Engineer: The target is a bacterial YheU family protein: MIIPWDMLEPDTLKQLIEEFVSRDGTDNGYDESMESKVEKISHQLKTGDLIVVFDPIMDSSNIISKQQAEEIYNNS
The starting antibody Fv, numbered sequentially along its heavy (H:) and light (L:) chains, is: VH: EVQLVQSGAEVKKPGESLRISCKGSGYTFTDYEIEWVRQMPGKGLEWMGDISSSGSFLTYSPSFQGHVTISADKSISTAYLQWSSLKASDTAMYYCARTDIIRGDFFDYWGQGTLVTVSS VL: DIVMTQTPLSLPVTPGEPASISCKSSQSLLPEYSINQQLTWYLQKPGQSPQLLIYWASNRESGVPDRFSGSGSGTDFTLKISRVEAEDVGVYYCQNTRESPFTFGQGTKLEIK

The predicted pose of the binder on its target:
Amino acid sequence: MIIPWDMLEPDTLKQLIEEFVSRDGTDNGYDESMESKVEKISHQLKTGDLIVVFDPIMDSSNIISKQQAEEIYNNS
Amino acid sequence: EVQLVQSGAEVKKPGESLRISCKGSGYTFTDYEIEWVRQMPGKGLEWMGDISSSGSFLTYSPSFQGHVTISADKSISTAYLQWSSLKASDTAMYYCARTDIIRGDFFDYWGQGTLVTVSS
Amino acid sequence: DIVMTQTPLSLPVTPGEPASISCKSSQSLLPEYSINQQLTWYLQKPGQSPQLLIYWASNRESGVPDRFSGSGSGTDFTLKISRVEAEDVGVYYCQNTRESPFTFGQGTKLEIK
Repeated sequence: MIIPWDMLEPDTLKQLIEEFVSRDGTDNGYDESMESKVEKISHQLKTGDLIVVFDPIMDSSNIISKQQAEEIYNNS
Repeated sequence: EVQLVQSGAEVKKPGESLRISCKGSGYTFTDYEIEWVRQMPGKGLEWMGDISSSGSFLTYSPSFQGHVTISADKSISTAYLQWSSLKASDTAMYYCARTDIIRGDFFDYWGQGTLVTVSS
Repeated sequence: DIVMTQTPLSLPVTPGEPASISCKSSQSLLPEYSINQQLTWYLQKPGQSPQLLIYWASNRESGVPDRFSGSGSGTDFTLKISRVEAEDVGVYYCQNTRESPFTFGQGTKLEIK
């Protein structure tokens, strides 16, 4: 289920973004900082390129692309 | 307490270069972006552009693209606004402000302003 | 670019009376996948830097007196002062905070008459 990113408490959203960045582990060895990665995700949430979703079965939130969200929720 | 302290007033001639600064203190600089705003004498506010603390995100208003340079140095919690060649029409008050990268693009704290006067 | 239009541009008020300022945007200020209207209000008192009053159209910033209130959605927004005090004199600006360029309205100069 899609959740508006700005419905989340700021600290909760920050944690979710940091967790997403940590799981993304695709760093090619250059020094892109955690701060730079968080900035990227934050901007993408504001543009709607990334979407917050909640899984009530897993009782967890995740960040997915707009394209993935449209594929999952297009006919629901 | 949160503070944004800008460099002092400048009196310059057309064609001269200038860099003004905005130093943040009392908060985690890397949690915020710095915004630049121009106010021409007797006029309203104009958004010029912004920069993330890392320098990774830098956006200019189309009206200012190519006319100014915005940069940041997070090691000293400072953002900069720079002209390579000032014009008389650059005479204005320049403000910096900050925005929280998580909460949104509203400008919660503003610097005191830097008056730039460009006269021949 | 989102155009922000304020009315009135000049607002003389008797102390103790209410004041109302309109701000209209050329496009909706509610982003996709968001719940908060991205409209922000500032006050610039004479000789001072602007200060934040209201964010997300209706959220009062900490330290702002409760006589200030914001409302509206989409493209139509209003700032109200329930009882104007002398310290409220200055220029009020609305701002598009939805997307860059983060354009301002022209300003509304509130004066005591």

Analyst: Every structure and every effect of a sequence change here comes from computational prediction, not measurement.

Engineer: If the binder carries L:Ile35Val, does predicted binding get stronger?

Analyst: No, it stays about the same. In CDR-L1, isoleucine rests against target Pro4, Asp6 and Met7. The shorter valine loses the Asp6 packing but keeps the rest, including a backbone hydrogen bond to Asp6. The starting design remains the incumbent.

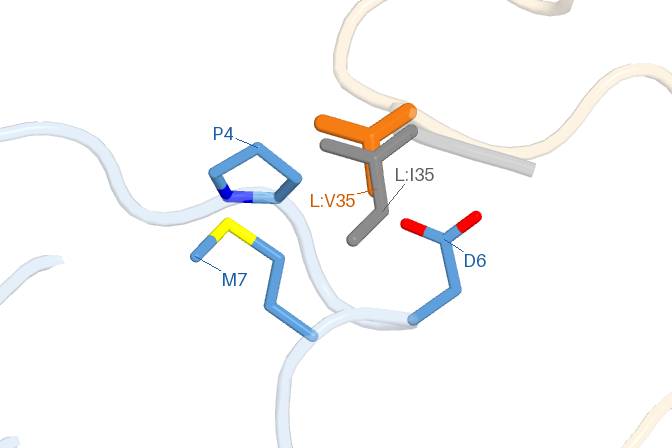
L:Ile35Val beside target Pro4, Asp6 and Met7, with the old side chain gray, the new one orange and target residues blue. Only one of the repeated predictions is pictured each time, with dashes for its possible hydrogen bonds; the text follows the consensus of the predictions, so the two can differ.

Engineer: Suppose we swap in H:Ser54His + H:Phe57Asn. Is that an upgrade?

Analyst: More of a wash, by prediction. In CDR-H2, histidine trades serine's hydrogen bond to target Glu39 for packing against Glu35 and Glu39. Asparagine keeps phenylalanine's Glu39 contact but leaves Lys40 and His43. Framework H:Lys74 also loses its salt bridge to Glu35. Gains and losses may cancel.

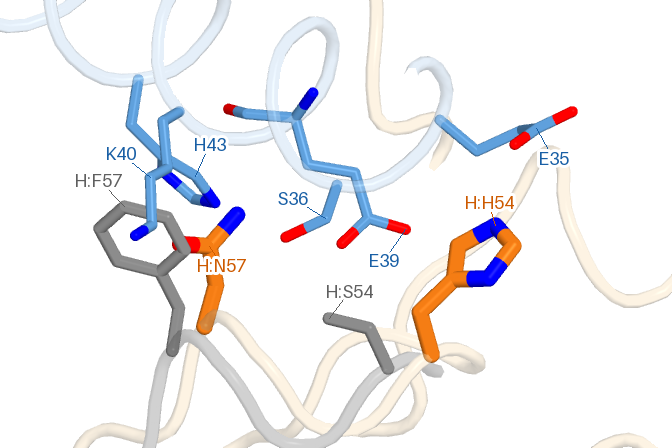
H:Ser54His + H:Phe57Asn near target Glu35, Glu39, Lys40 and His43.

Engineer: Is H:Asp31Tyr + H:Ile102Val worth synthesizing for tighter binding?

Analyst: No, it is predicted to bind worse. In CDR-H1, tyrosine gives up aspartate's salt bridge to target Lys14 and only grazes Glu35. In CDR-H3, isoleucine covers Pro10, Leu13 and Lys14, whereas valine reaches just Leu13. The H:Lys74 salt bridge goes too. Either substitution could be responsible.

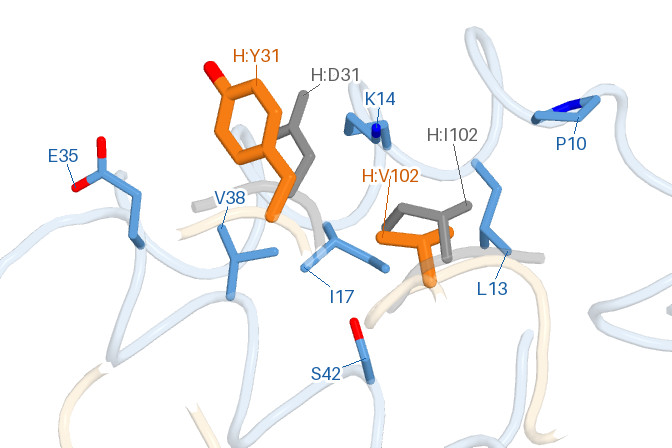
H:Asp31Tyr + H:Ile102Val with target Pro10, Leu13, Lys14 and Glu35.

Engineer: Would H:Arg103Trp strengthen binding?

Analyst: No, modelled binding holds roughly level. This CDR-H3 arginine lies against target Pro10, and tryptophan spreads further, over Trp5, Asp6, Glu9 and Leu13. Neighboring H:Ile102 gains Ile17 but loses Pro10. The broader contact brings no clear benefit.

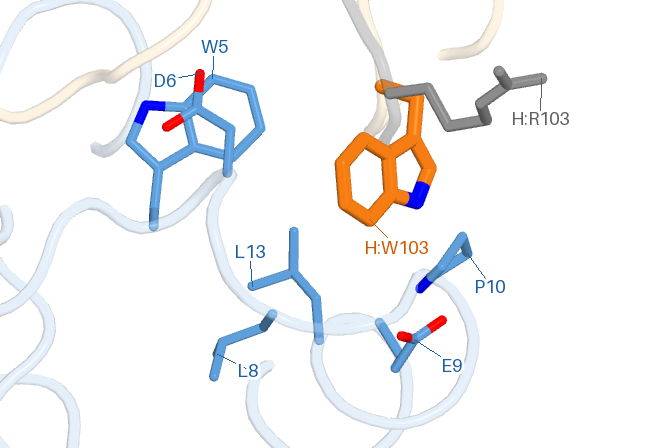
H:Arg103Trp against target Trp5, Asp6, Glu9, Pro10 and Leu13.

Engineer: Would H:Asp31Leu + H:Glu33Tyr be an upgrade?

Analyst: No, a large predicted downgrade. CDR-H1 loses both the aspartate's salt bridge to target Lys14 and the glutamate's hydrogen bond to His43. Leucine hardly reaches Lys14, tyrosine only brushes Glu39, and H:Lys74 parts from Glu35. Bulky, uncharged side chains may be poor replacements along this polar surface.

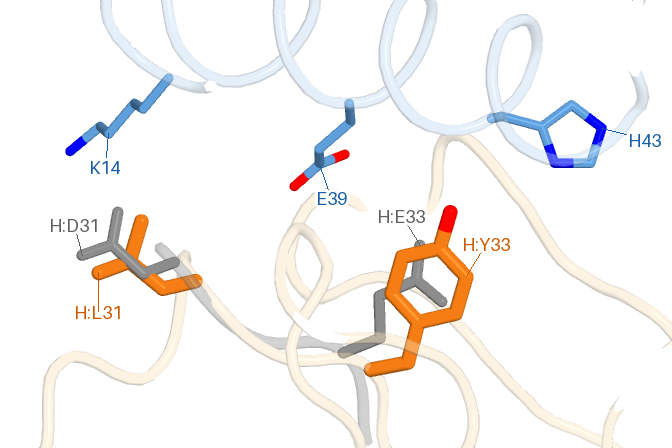
H:Asp31Leu + H:Glu33Tyr near target Lys14, Glu39 and His43.

Engineer: Is H:Glu33Tyr alone worth making?

Analyst: Probably not; predicted binding looks unchanged. The hydrogen bond to target His43 again disappears, while a backbone bond to Lys46 shifts from H:Ile101 to H:Gly104. Since tyrosine is tolerated alone, the previous drop points to H:Asp31Leu or to the combination.

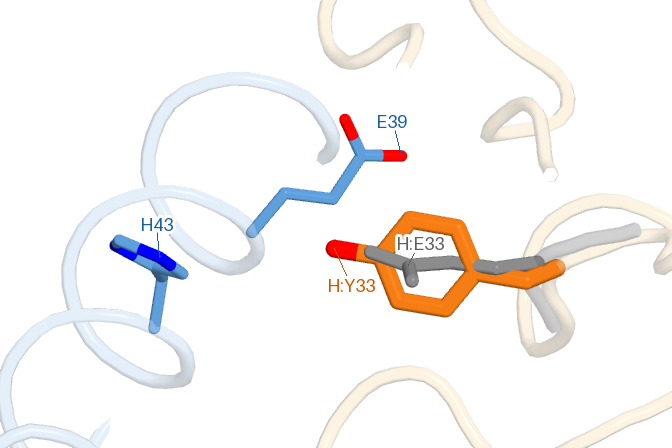
H:Glu33Tyr beside target Glu39 and His43.

Engineer: With H:Asp31Asn, does binding get stronger?

Analyst: No, it is expected to stay about the same. Asparagine replaces the salt bridge to target Lys14 with a hydrogen bond. A neutral polar group of similar size apparently serves as well as the charge.

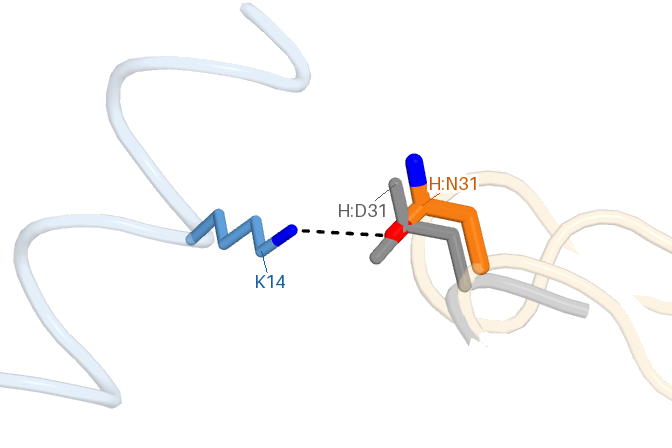
H:Asp31Asn beside target Lys14.

Engineer: Suppose we put in H:Ile102Phe. An upgrade?

Analyst: Yes, a predicted upgrade. Phenylalanine keeps isoleucine's contacts with target Pro10, Leu13 and Lys14 and extends to Ile17 and Val38. The larger ring likely fills this mostly hydrophobic patch between helices more completely. H:Ser54 and H:Ser56 also gain hydrogen bonds to Glu39. This mutant becomes the incumbent.

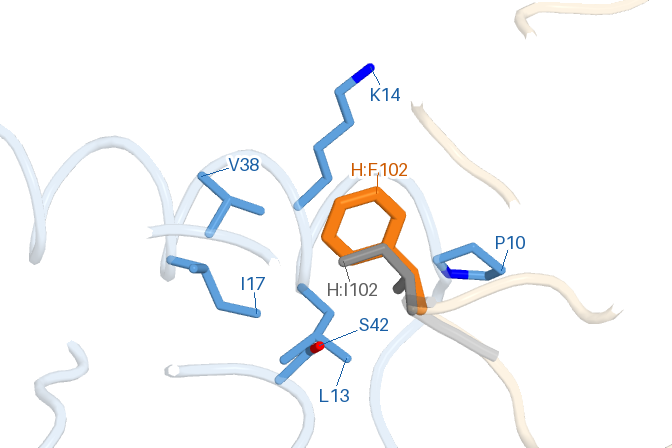
H:Ile102Phe among target Pro10, Leu13, Lys14, Ile17 and Val38.

Engineer: Is H:Glu33Asp + H:Ile101Leu worth synthesizing?

Analyst: Yes, likely worth it, as predicted binding improves. The shorter aspartate keeps the hydrogen bond to target His43. In the incumbent's CDR-H3, H:Ile101 only skims the target; leucine settles against Glu39 and Ser42, with backbone hydrogen bonds to Ser42 and Lys46. H:Asp100 gains one to Lys46 too. The loop may seat better, though neither substitution is isolated. Both carry forward.

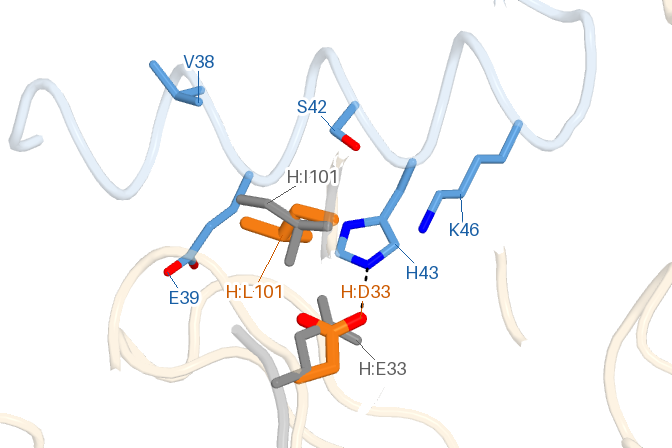
H:Glu33Asp + H:Ile101Leu with target Glu39, Ser42, His43 and Lys46.

Engineer: If the new incumbent carries H:Asp31Thr, does it bind more strongly?

Analyst: No, the prediction is about the same. Threonine forfeits the salt bridge and scarcely contacts target Lys14. That bridge seems dispensable, so its loss alone probably doesn't explain the earlier drops with tyrosine or leucine here.

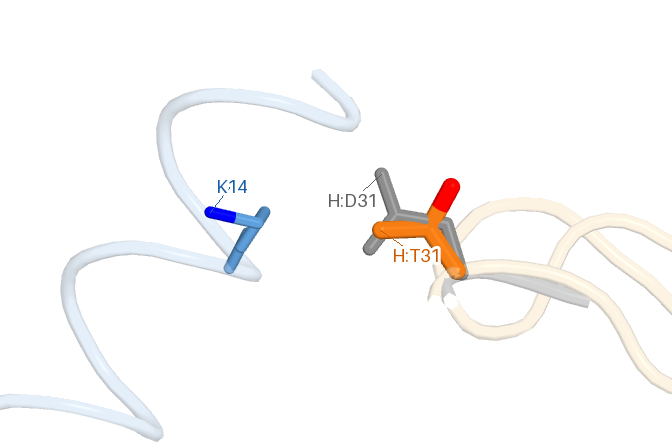
H:Asp31Thr near target Lys14.

Engineer: Would swapping in H:Ser52Gln + L:Tyr33Ile be an upgrade?

Analyst: No, a predicted downgrade. The CDR-L1 tyrosine packs against target Ile2, Ile51 and Lys66 and hydrogen-bonds to Glu70; isoleucine contacts only Gly48. In CDR-H2, glutamine bonds to the backbone of Glu39 in place of serine's hydrogen bond, and H:Ser53 and H:Ser56 lose bonds to that residue. Losing the ring or disturbing the serine cluster could each be costly.

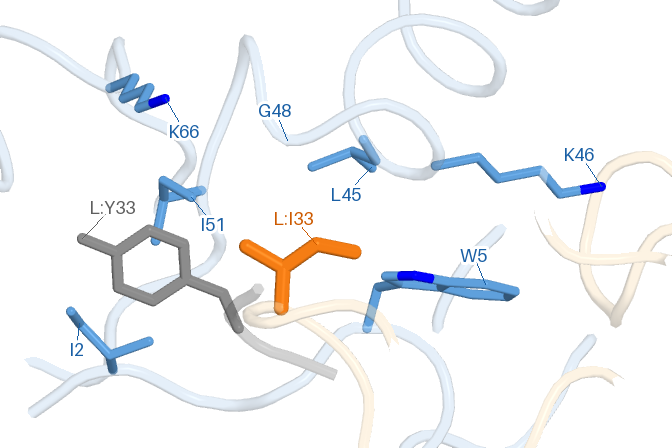
L:Tyr33Ile with target Ile2, Gly48, Ile51 and Lys66.

Engineer: Is H:Phe57Trp + H:Phe102Tyr worth making?

Analyst: Probably not; computed binding looks unchanged. Tryptophan leans on target His43 as phenylalanine does, and tyrosine covers the same patch from Pro10 to Val38. These aromatic exchanges appear to preserve the fit without adding to it.

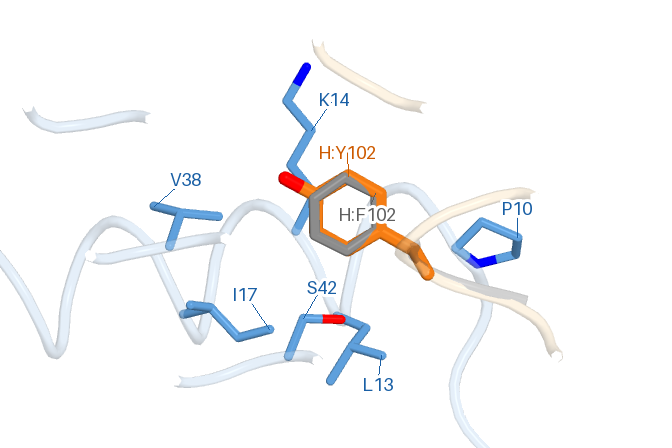
H:Phe102Tyr among target Pro10, Leu13, Lys14, Ile17 and Val38.

Engineer: Does H:Phe102Leu + H:Asp105Ser make binding stronger?

Analyst: No, it is predicted to weaken. Leucine falls short of target Ile17 and Val38, which the ring reaches. Further along CDR-H3, serine cannot replace aspartate's salt bridge to Lys46, and H:Leu101 loses its bond to Ser42. This fits a preference for an aromatic at H:102, but the missing charge may contribute.

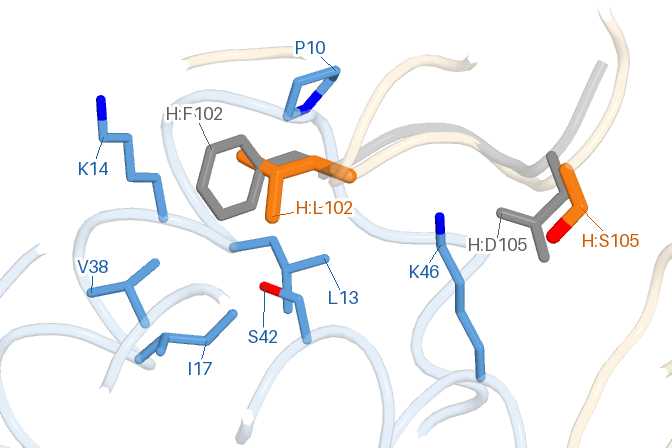
H:Phe102Leu + H:Asp105Ser with target Leu13, Ile17, Val38 and Lys46.

Engineer: Suppose we try H:Arg103Gly + L:Gln38Thr. Is that an upgrade?

Analyst: Yes, the prediction shows an upgrade. Glycine gives up arginine's packing on target Pro10 and makes a backbone hydrogen bond to Lys46, while H:Phe102 adds contact with Ser42. In CDR-L1, glutamine only grazes Asp6 and threonine has no consistent contact. Removing the long arginine may let CDR-H3 settle, but the threonine could matter indirectly. Both join the incumbent.

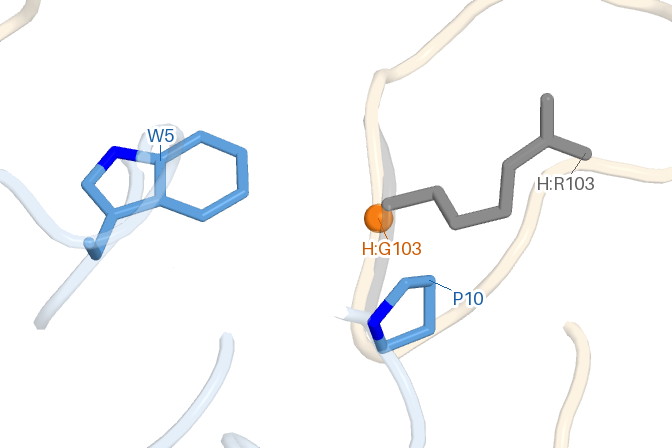
H:Arg103Gly near target Trp5 and Pro10.

Engineer: Is H:Asp31Glu worth synthesizing?

Analyst: Probably not; expected binding is about the same. The longer glutamate keeps the salt bridge to target Lys14 and adds packing there, while H:Ser56 loses touch with Lys40. Either acid seems to do.

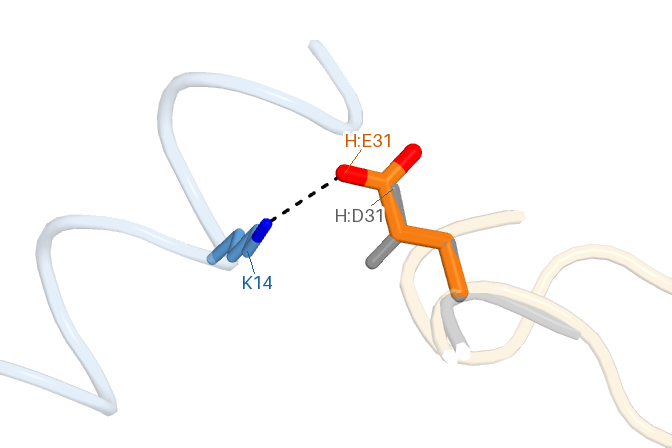
H:Asp31Glu beside target Lys14.

Engineer: If the binder carries H:Gly103Ser, does binding tighten?

Analyst: No, it is predicted to stay level. Serine retains the backbone hydrogen bond to target Lys46, although H:Phe102 loses its Ser42 contact. Glycine's special flexibility is apparently not required here.

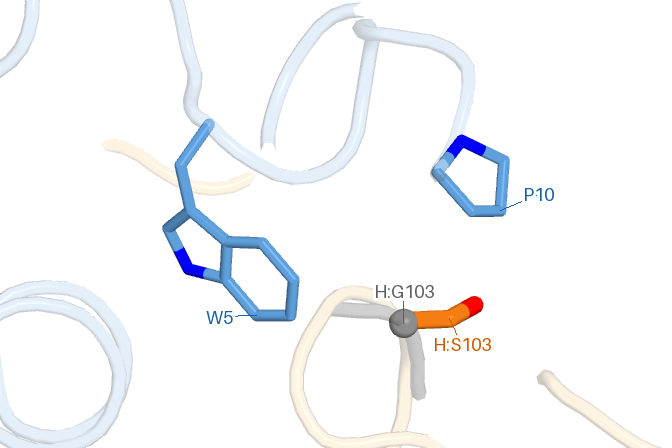
H:Gly103Ser near target Trp5 and Pro10.

Engineer: Would H:Ser54Arg + L:Asn36Ile be an upgrade?

Analyst: No, a steep predicted downgrade. Arginine forms salt bridges to target Glu35 and Glu39, but the hydrogen bonds from H:Ser54 and H:Ser53 to Glu39 vanish. In CDR-L1, asparagine hydrogen-bonds to the side chain and backbone of Asp6, whereas isoleucine merely packs against it. The new charge pairs seemingly cannot offset disrupting these polar networks, though the blame can't be divided.

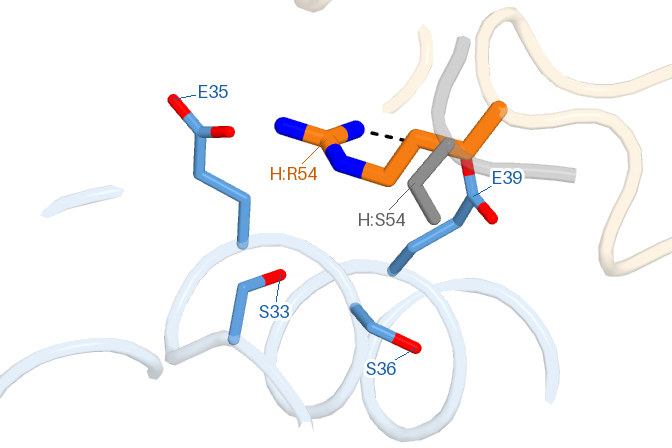
H:Ser54Arg near target Glu35, Ser36 and Glu39.

Engineer: Which design comes out best overall?

Analyst: The incumbent with H:Glu33Asp + H:Ile101Leu + H:Ile102Phe + H:Arg103Gly + L:Gln38Thr. It is predicted to bind far better than the start, with a confidently modelled interface.
Its sequence is: VH: EVQLVQSGAEVKKPGESLRISCKGSGYTFTDYDIEWVRQMPGKGLEWMGDISSSGSFLTYSPSFQGHVTISADKSISTAYLQWSSLKASDTAMYYCARTDLFGGDFFDYWGQGTLVTVSS VL: DIVMTQTPLSLPVTPGEPASISCKSSQSLLPEYSINQTLTWYLQKPGQSPQLLIYWASNRESGVPDRFSGSGSGTDFTLKISRVEAEDVGVYYCQNTRESPFTFGQGTKLEIK

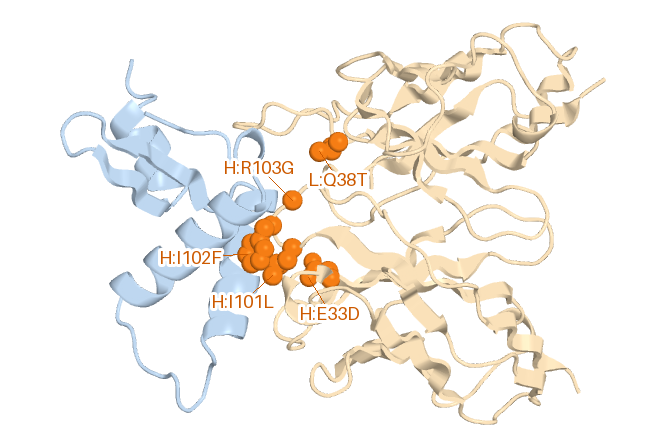
The final complex, with the target pale blue, the binder pale orange and the side chains that differ from the start as orange spheres.

Engineer: So what does this target want from a binder?

Analyst: The predictions favor an aromatic at H:102, filling the patch around target Leu13, Ile17 and Val38; that is the one gain traced to a single substitution. Around it, they favor leucine at H:101 and a small residue at H:103, with the loop's backbone bonding to Ser42 and Lys46 and H:Asp105 pairing with Lys46.

The favored designs also keep the CDR-H2 serines around target Glu39, a short acid at H:33 facing His43, L:Tyr33 against Ile2 and Ile51, and L:Asn36 bonded to Asp6. The evidence for these comes mainly from paired substitutions. H:31 accepts acidic or small polar residues.

What the predictions suggest avoiding is a bulky hydrophobe at H:31, a smaller aliphatic at H:102, losing the ring at L:33, and replacing the compact hydrogen-bonding residues at Glu39 and Asp6 with long or nonpolar ones.